The target was an HMA domain-containing protein from Clostridia.

Target sequence: MSSEFRSWRVGGLDSNASRDHLQNSLQEMRSVNDVKVNISERAVSFSFNPEVVSENFIKHTINTLGYSVQENLTKE

Starting minibinder sequence: DIETVIKLIKSAKDPEEAYLLAQLFLWALWPRAQKEAENAEDEEDAEEEIDKASRRLIRIYNYLIDVIIEVFEERKQ

Folding the sequences together gives this model.
Amino acid sequence: MSSEFRSWRVGGLDSNASRDHLQNSLQEMRSVNDVKVNISERAVSFSFNPEVVSENFIKHTINTLGYSVQENLTKE
Amino acid sequence: DIETVIKLIKSAKDPEEAYLLAQLFLWALWPRAQKEAENAEDEEDAEEEIDKASRRLIRIYNYLIDVIIEVFEERKQ
């Protein structure tokens, strides 16, 4: 089973409500795991299986939820 | 439509082809969801339409993934 990790800066994380909304929404997605949303850093991180879903689809899901993916924070 | 995508998924030779088909279908739905939100009458309606569109796409995504898993788990037998 493959797994990749991403961490992105996200605009729109203004409150505990927005954190919970984004975290809960992404956790519902198949193949998306270990979702953590950090309001202080305005960031989201997660693991996913790239054989199942592309990171671009996850980015567009975040955009549709009302947040903007701004910067890739993933450490290589 | 989704019934056509499901038929194509069931005809796919391997999971990679099936996941690609699902992504292409969902990618095609994305711009229409955004246009529906932009046509909302006010900001409250726009937020509600965005939330509905997002939840619909996640449900379709999960359903298609579950279909693919079921199809290819049976083929491993």

All structures and outcomes described here were computed with a structural model, and remain predictions untested by experiment.

## Round 1: Q34→L, I50→R and D51→H

Three binder residues were mutated together. Q34, in helix 2, had no stable contact with the target; in helix 3, I50 grazed the target's T64, L65 and G66, and D51 grazed its H21. The combination was predicted to be advantageous and became the running best. H51 now rested against target H21, while L34 brushed target T64 and R50 brushed T64 and G66. An imidazole ring may offer a neighbouring histidine more surface than a short carboxylate, although no mutation could be credited individually.

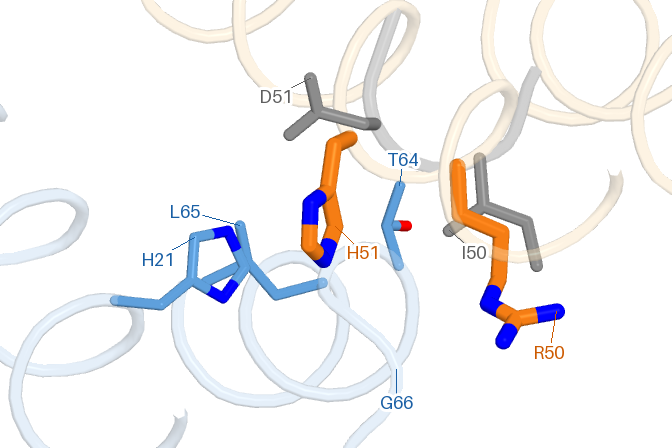
Binder mutations D51→H and I50→R near target H21, T64, L65 and G66, with old side chains in gray, new ones in orange and target residues in blue. Dashes in these pictures mark polar contacts in a single prediction; the description keeps to bonds found in a majority of the models.

## Round 2: S54→G

Binder S54, in helix 3, lay against target L65. Its replacement with glycine was predicted to be advantageous and was carried forward. G54 only skimmed target T64 and L65, but binder R50 settled on target G66, and binder L57 on target F57 and T61. Meanwhile, binder W30 lost its packing with target F57 and T61 and its hydrogen bond to T64. Glycine usually destabilises a helix, but removing the side chain may have let this one sit more snugly against the target.

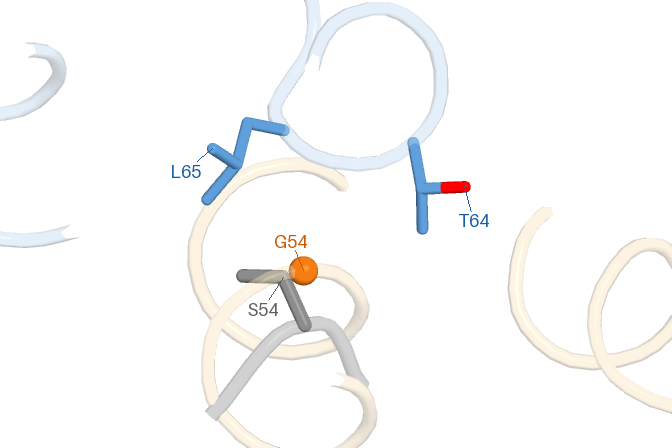
Binder mutation S54→G beside target T64 and L65.

## Round 3: W30→M and P31→N

In binder helix 2, W30 now packed only against target T64, and P31 made no lasting contact. Mutating both was predicted to be strongly advantageous, giving a new running best. M30 lay across the target's F57, H60, T61 and T64, and N31 hydrogen-bonded to its H60. Binder W27 gained contact with target F57, while binder L57 withdrew from target F57 and T61. A flexible side chain probably fitted this helical surface better than a rigid indole, and removing proline may have regularised the binder's helix. The two contributions could not be separated.

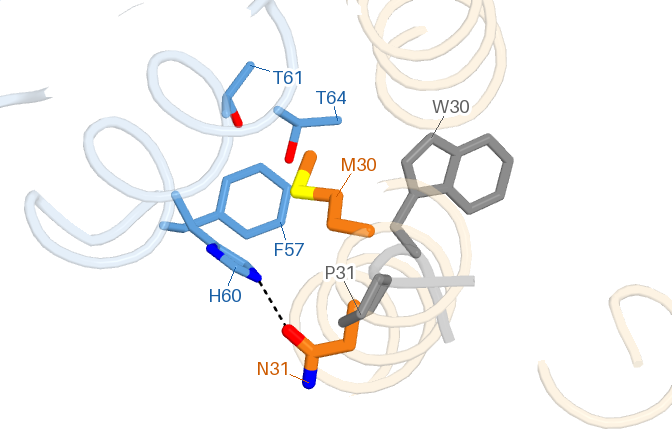
Binder mutations W30→M and P31→N facing target F57, H60, T61 and T64.

## Round 4: Q23→K and Y61→H

Binder Q23, in helix 2, hydrogen-bonded to the target's V52 backbone and to both backbone and side chain of S54, and packed against V53 and F57. Binder Y61, in helix 3, contacted the target's M29, R30, V53 and F57 and bonded to the R30 backbone. The double mutation was predicted to be severely damaging and was discarded. K23 bonded instead to the backbone of target P50 and E51, H61 exchanged target R30 for a bond to S31, and binder W27 lost its hold on target N56, F57 and H60. Lysine cannot both donate and accept hydrogen bonds as glutamine does, and histidine is shorter than tyrosine, so either could have disturbed the fit.

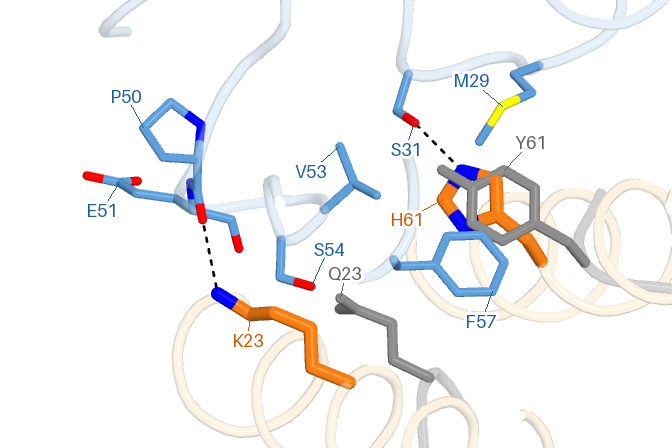
Binder mutations Y61→H and Q23→K among target M29, S31, P50, E51, V53, S54 and F57.

## Round 5: N62→V and D66→A

In binder helix 3, N62 hydrogen-bonded to the backbone of target E28 and R30 and lay against R30, with which binder D66 formed a salt bridge. The prediction for this pair was severely damaging, leaving the running best in place. The model could no longer place the binder reliably. Neither valine nor alanine has a polar side chain, so the likely cause was the loss of polar anchoring around target R30.

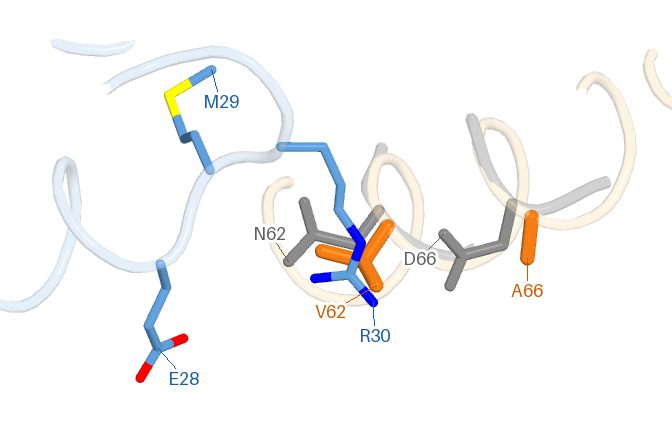
Binder mutations N62→V and D66→A, overlaid on the earlier design's pose, near target E28, M29 and R30.

## Round 6: R50→W, I58→M and Y61→R

All three mutations fell in binder helix 3. R50 rested on target G66, I58 on target S25, E28, M29, T61 and L65, and Y61 on target M29, R30, V53 and F57. This variant was rejected, as it was predicted to be highly damaging. No trustworthy binding arrangement emerged. Burying a charged arginine among largely hydrophobic residues was a plausible cause, but the bulky tryptophan or the loss of isoleucine's branched shape could also have contributed.

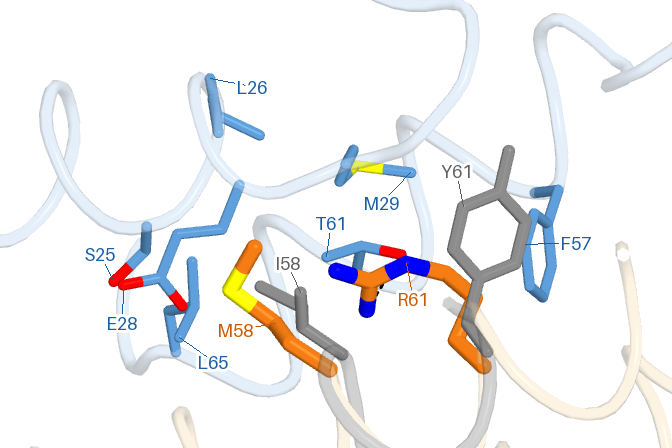
Binder mutations Y61→R and I58→M near target S25, L26, E28, M29, F57, T61 and L65.

## Round 7: L57→A

Binder L57, in helix 3, by now made only glancing contact with target T64. Shortening it to alanine was predicted to be advantageous, and the variant became the running best. A57 had no persistent contact, but binder H51 gained a hydrogen bond to the backbone of target L65, while binder I58 lost contact with that residue. The leucine had perhaps been crowding its neighbours, and alanine could free space while still favouring a helix.

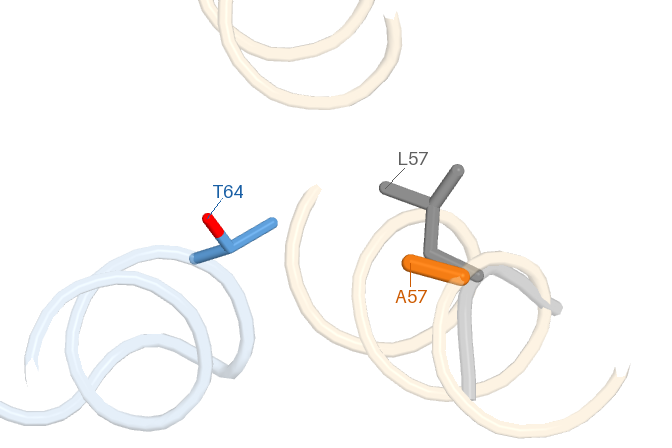
Binder mutation L57→A near target T64.

## Round 8: L26→F and W27→F

In binder helix 2, L26 packed against target F57, and W27 against target N56, F57 and H60. Phenylalanine at both positions was predicted to be severely damaging and was not kept. F26 reached target F57 and T61, but F27 had no stable partner, and binder Q23 lost its bonds to target S54 and its contact with V53. The smaller ring at 27 may have left the surface uncovered, or the larger residue at 26 may have displaced the helix.

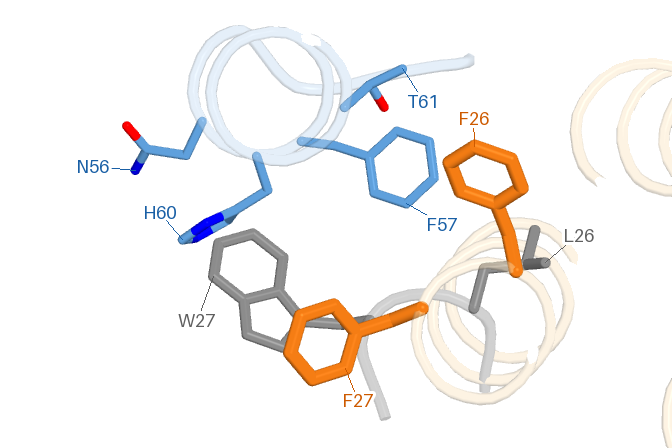
Binder mutations W27→F and L26→F facing target N56, F57, H60 and T61.

## Round 9: I60→A

Binder I60, in helix 3, had no regular contact with the target. Alanine was predicted to be tolerated, with no clear gain, so the running best stood. A60 also stayed clear of the target, which probably explained the neutral result.

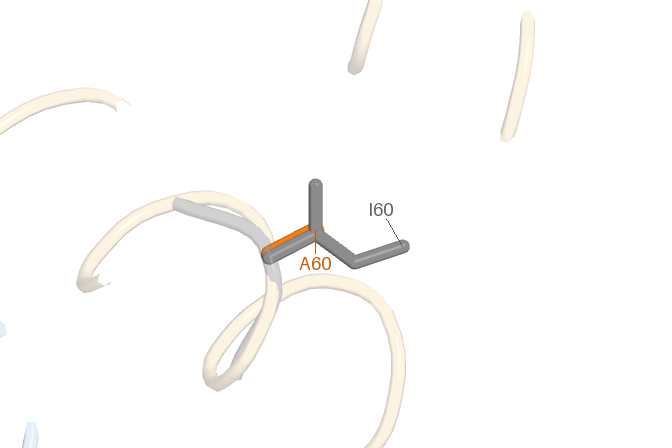
Binder mutation I60→A, with no target residue close enough to be drawn.

## Round 10: A46→V

Binder A46 likewise lay in helix 3, outside the interface. The model predicted valine to be tolerated without improvement, and it was not adopted. V46 did not engage the target, and a new hydrogen bond from binder R50 to the backbone of target N63 apparently added little.

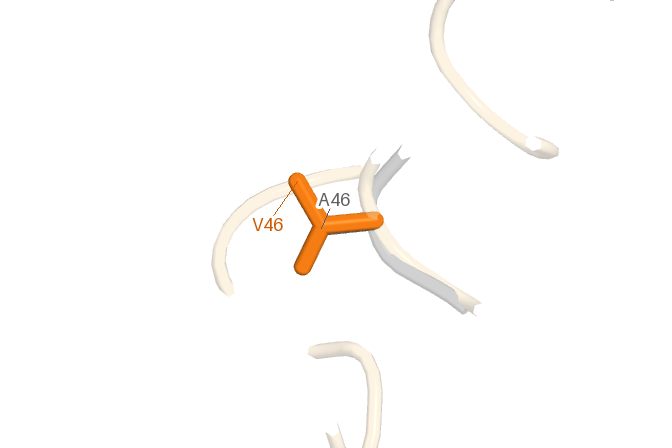
Binder mutation A46→V, with no target residue near enough to show.

## Round 11: Y19→T

Binder Y19, in helix 2, leaned on V52 in a target loop. Threonine was predicted to be damaging and was set aside. T19 still touched target V52, but binder H51 and Y61 lost their bonds to the backbone of target L65 and R30, respectively. The large ring may have steadied the binder's overall position, though the local contacts did not explain the loss.

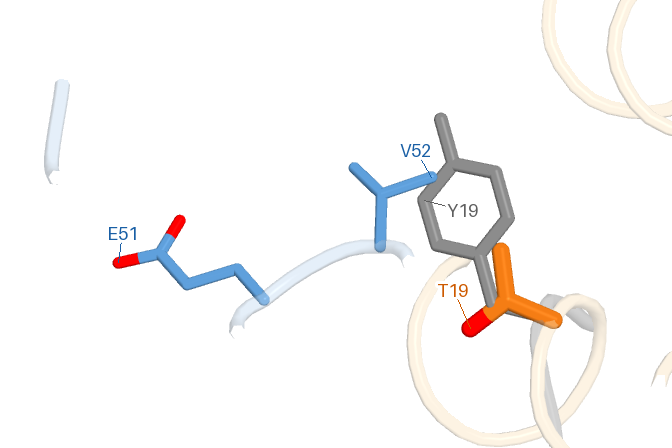
Binder mutation Y19→T beside target E51 and V52.

## Round 12: A12→M and E47→L

Neither binder A12, in a loop, nor binder E47, in helix 3, touched the target consistently. Together the mutations were predicted to be tolerated, and the running best was unchanged. M12 remained out of contact, while L47 reached target G66, binder H51 met target Y67, and binder R50 bonded to the target's N63 backbone. These peripheral gains may have been offset by binder Y61 releasing target R30 and V53.

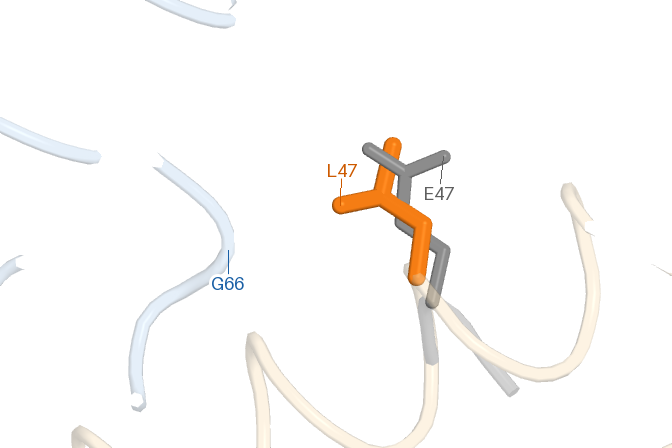
Binder mutation E47→L beside target G66.

## Round 13: R55→P

Binder R55, in helix 3, hydrogen-bonded to target S25 and formed a salt bridge with target E28. Proline here was predicted to be damaging, so arginine stayed. Binder P55 and I58 both contacted target L65, but the arginine's polar interactions vanished, and binder H51 lost target H21 and its bond to the L65 backbone. Proline probably distorted the helix as well as removing a complementary charge.

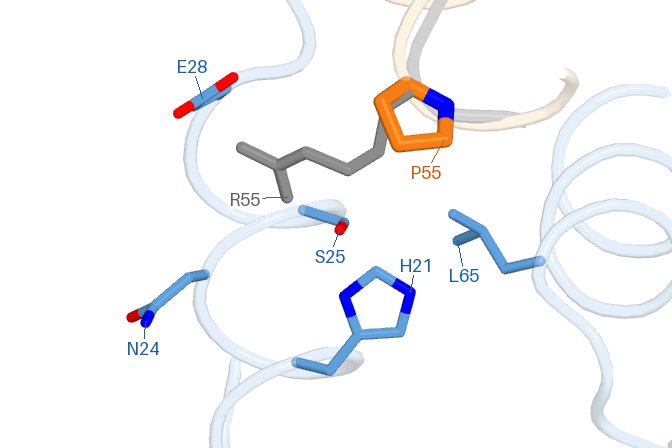
Binder mutation R55→P near target H21, N24, S25, E28 and L65.

## Round 14: Q23→F

Binder Q23, with its hydrogen bonds to target V52 and S54, was this time mutated alone. The change was predicted to be damaging and was dropped. F23 packed against target V52, V53 and F57, and binder I65 also reached V52, but the hydrogen bonds were gone. Consistent with the lysine variant, the site seemed to need an amide's bonding geometry, for which hydrophobic contact did not compensate.

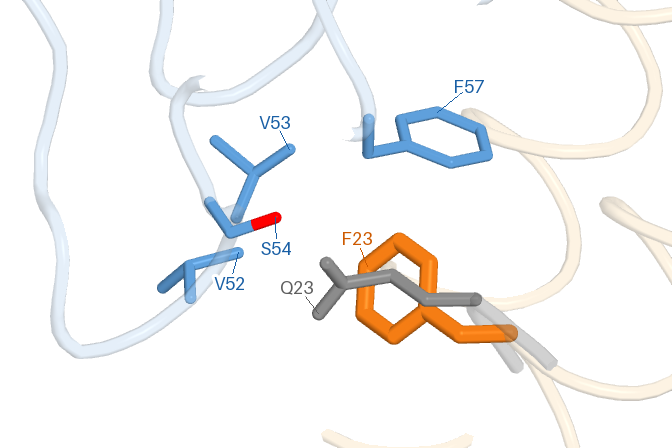
Binder mutation Q23→F among target V52, V53, S54 and F57.

## Round 15: D66→Y

Binder D66, the salt-bridge partner of target R30, was replaced by tyrosine. A damaging effect was predicted, and aspartate was retained. Y66 found no lasting partner on the target. This suggested that the negative charge mattered in its own right, and that its removal had contributed to the result of round 5.

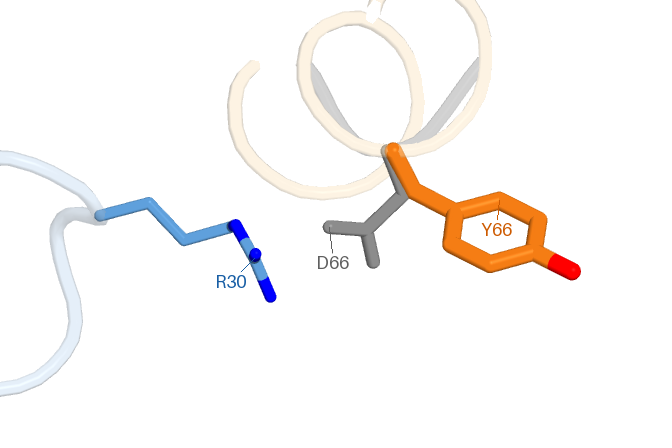
Binder mutation D66→Y near target R30.

## Round 16: M30→Q

Binder M30, in helix 2, covered target F57, H60, T61 and T64. Glutamine was predicted to be tolerated but no better, so methionine remained. Q30 kept contact with target H60 and T64 and hydrogen-bonded to T61, while giving up F57. Both side chains are flexible and similar in length, suggesting that shape mattered more here than hydrophobicity.

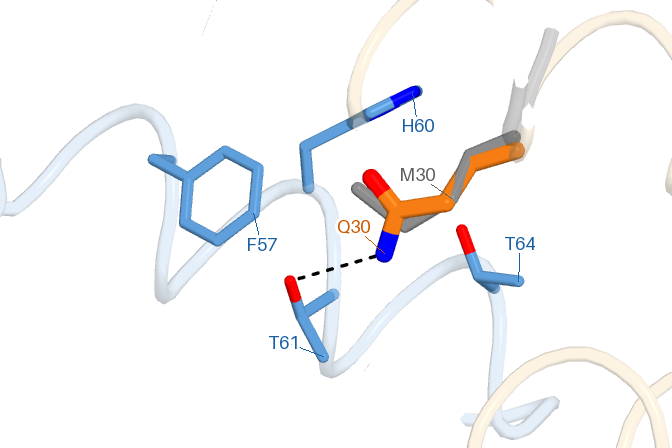
Binder mutation M30→Q facing target F57, H60, T61 and T64.

## The final design and the target's preferences

The best design overall came from round 7 and carried W30→M, P31→N, Q34→L, I50→R, D51→H, S54→G and L57→A. It was predicted to be a large improvement on the start, with a confidently modelled interface.

Final minibinder sequence: DIETVIKLIKSAKDPEEAYLLAQLFLWALMNRALKEAENAEDEEDAEEERHKAGRRAIRIYNYLIDVIIEVFEERKQ

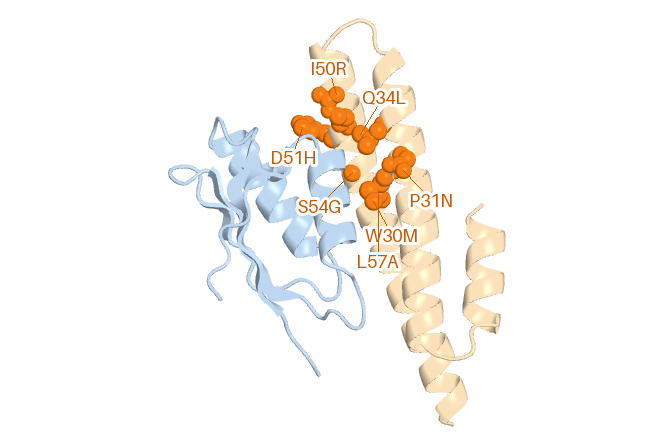
The final complex, with the target in pale blue, the binder in pale orange and side chains that differ from the start as orange spheres.

The predictions favoured a hydrophobic centre over the target's M29, V53 and F57, supplied by binder L26, W27, I58 and Y61, although these residues were only mutated in combination. Around it, they favoured matched polar groups on the binder: an amide at 23 for the target's V52 and S54, arginine at 55 for its S25 and E28, and aspartate at 66 for its R30, probably supported by binder N62. At binder position 19, tyrosine was preferred to threonine.

Along the target surface from H60 to L65, the model favoured a flexible methionine or glutamine at binder position 30 and small residues at 54 and 57. Binder N31 and H51 added contacts with target H60 and H21, respectively, though neither was tested alone. Binder positions 12, 46, 47 and 60 offered no gain with the residues tried. The predictions argued against trading polar anchors for hydrophobic bulk, placing proline within a contact helix, and disturbing the central packing around target F57.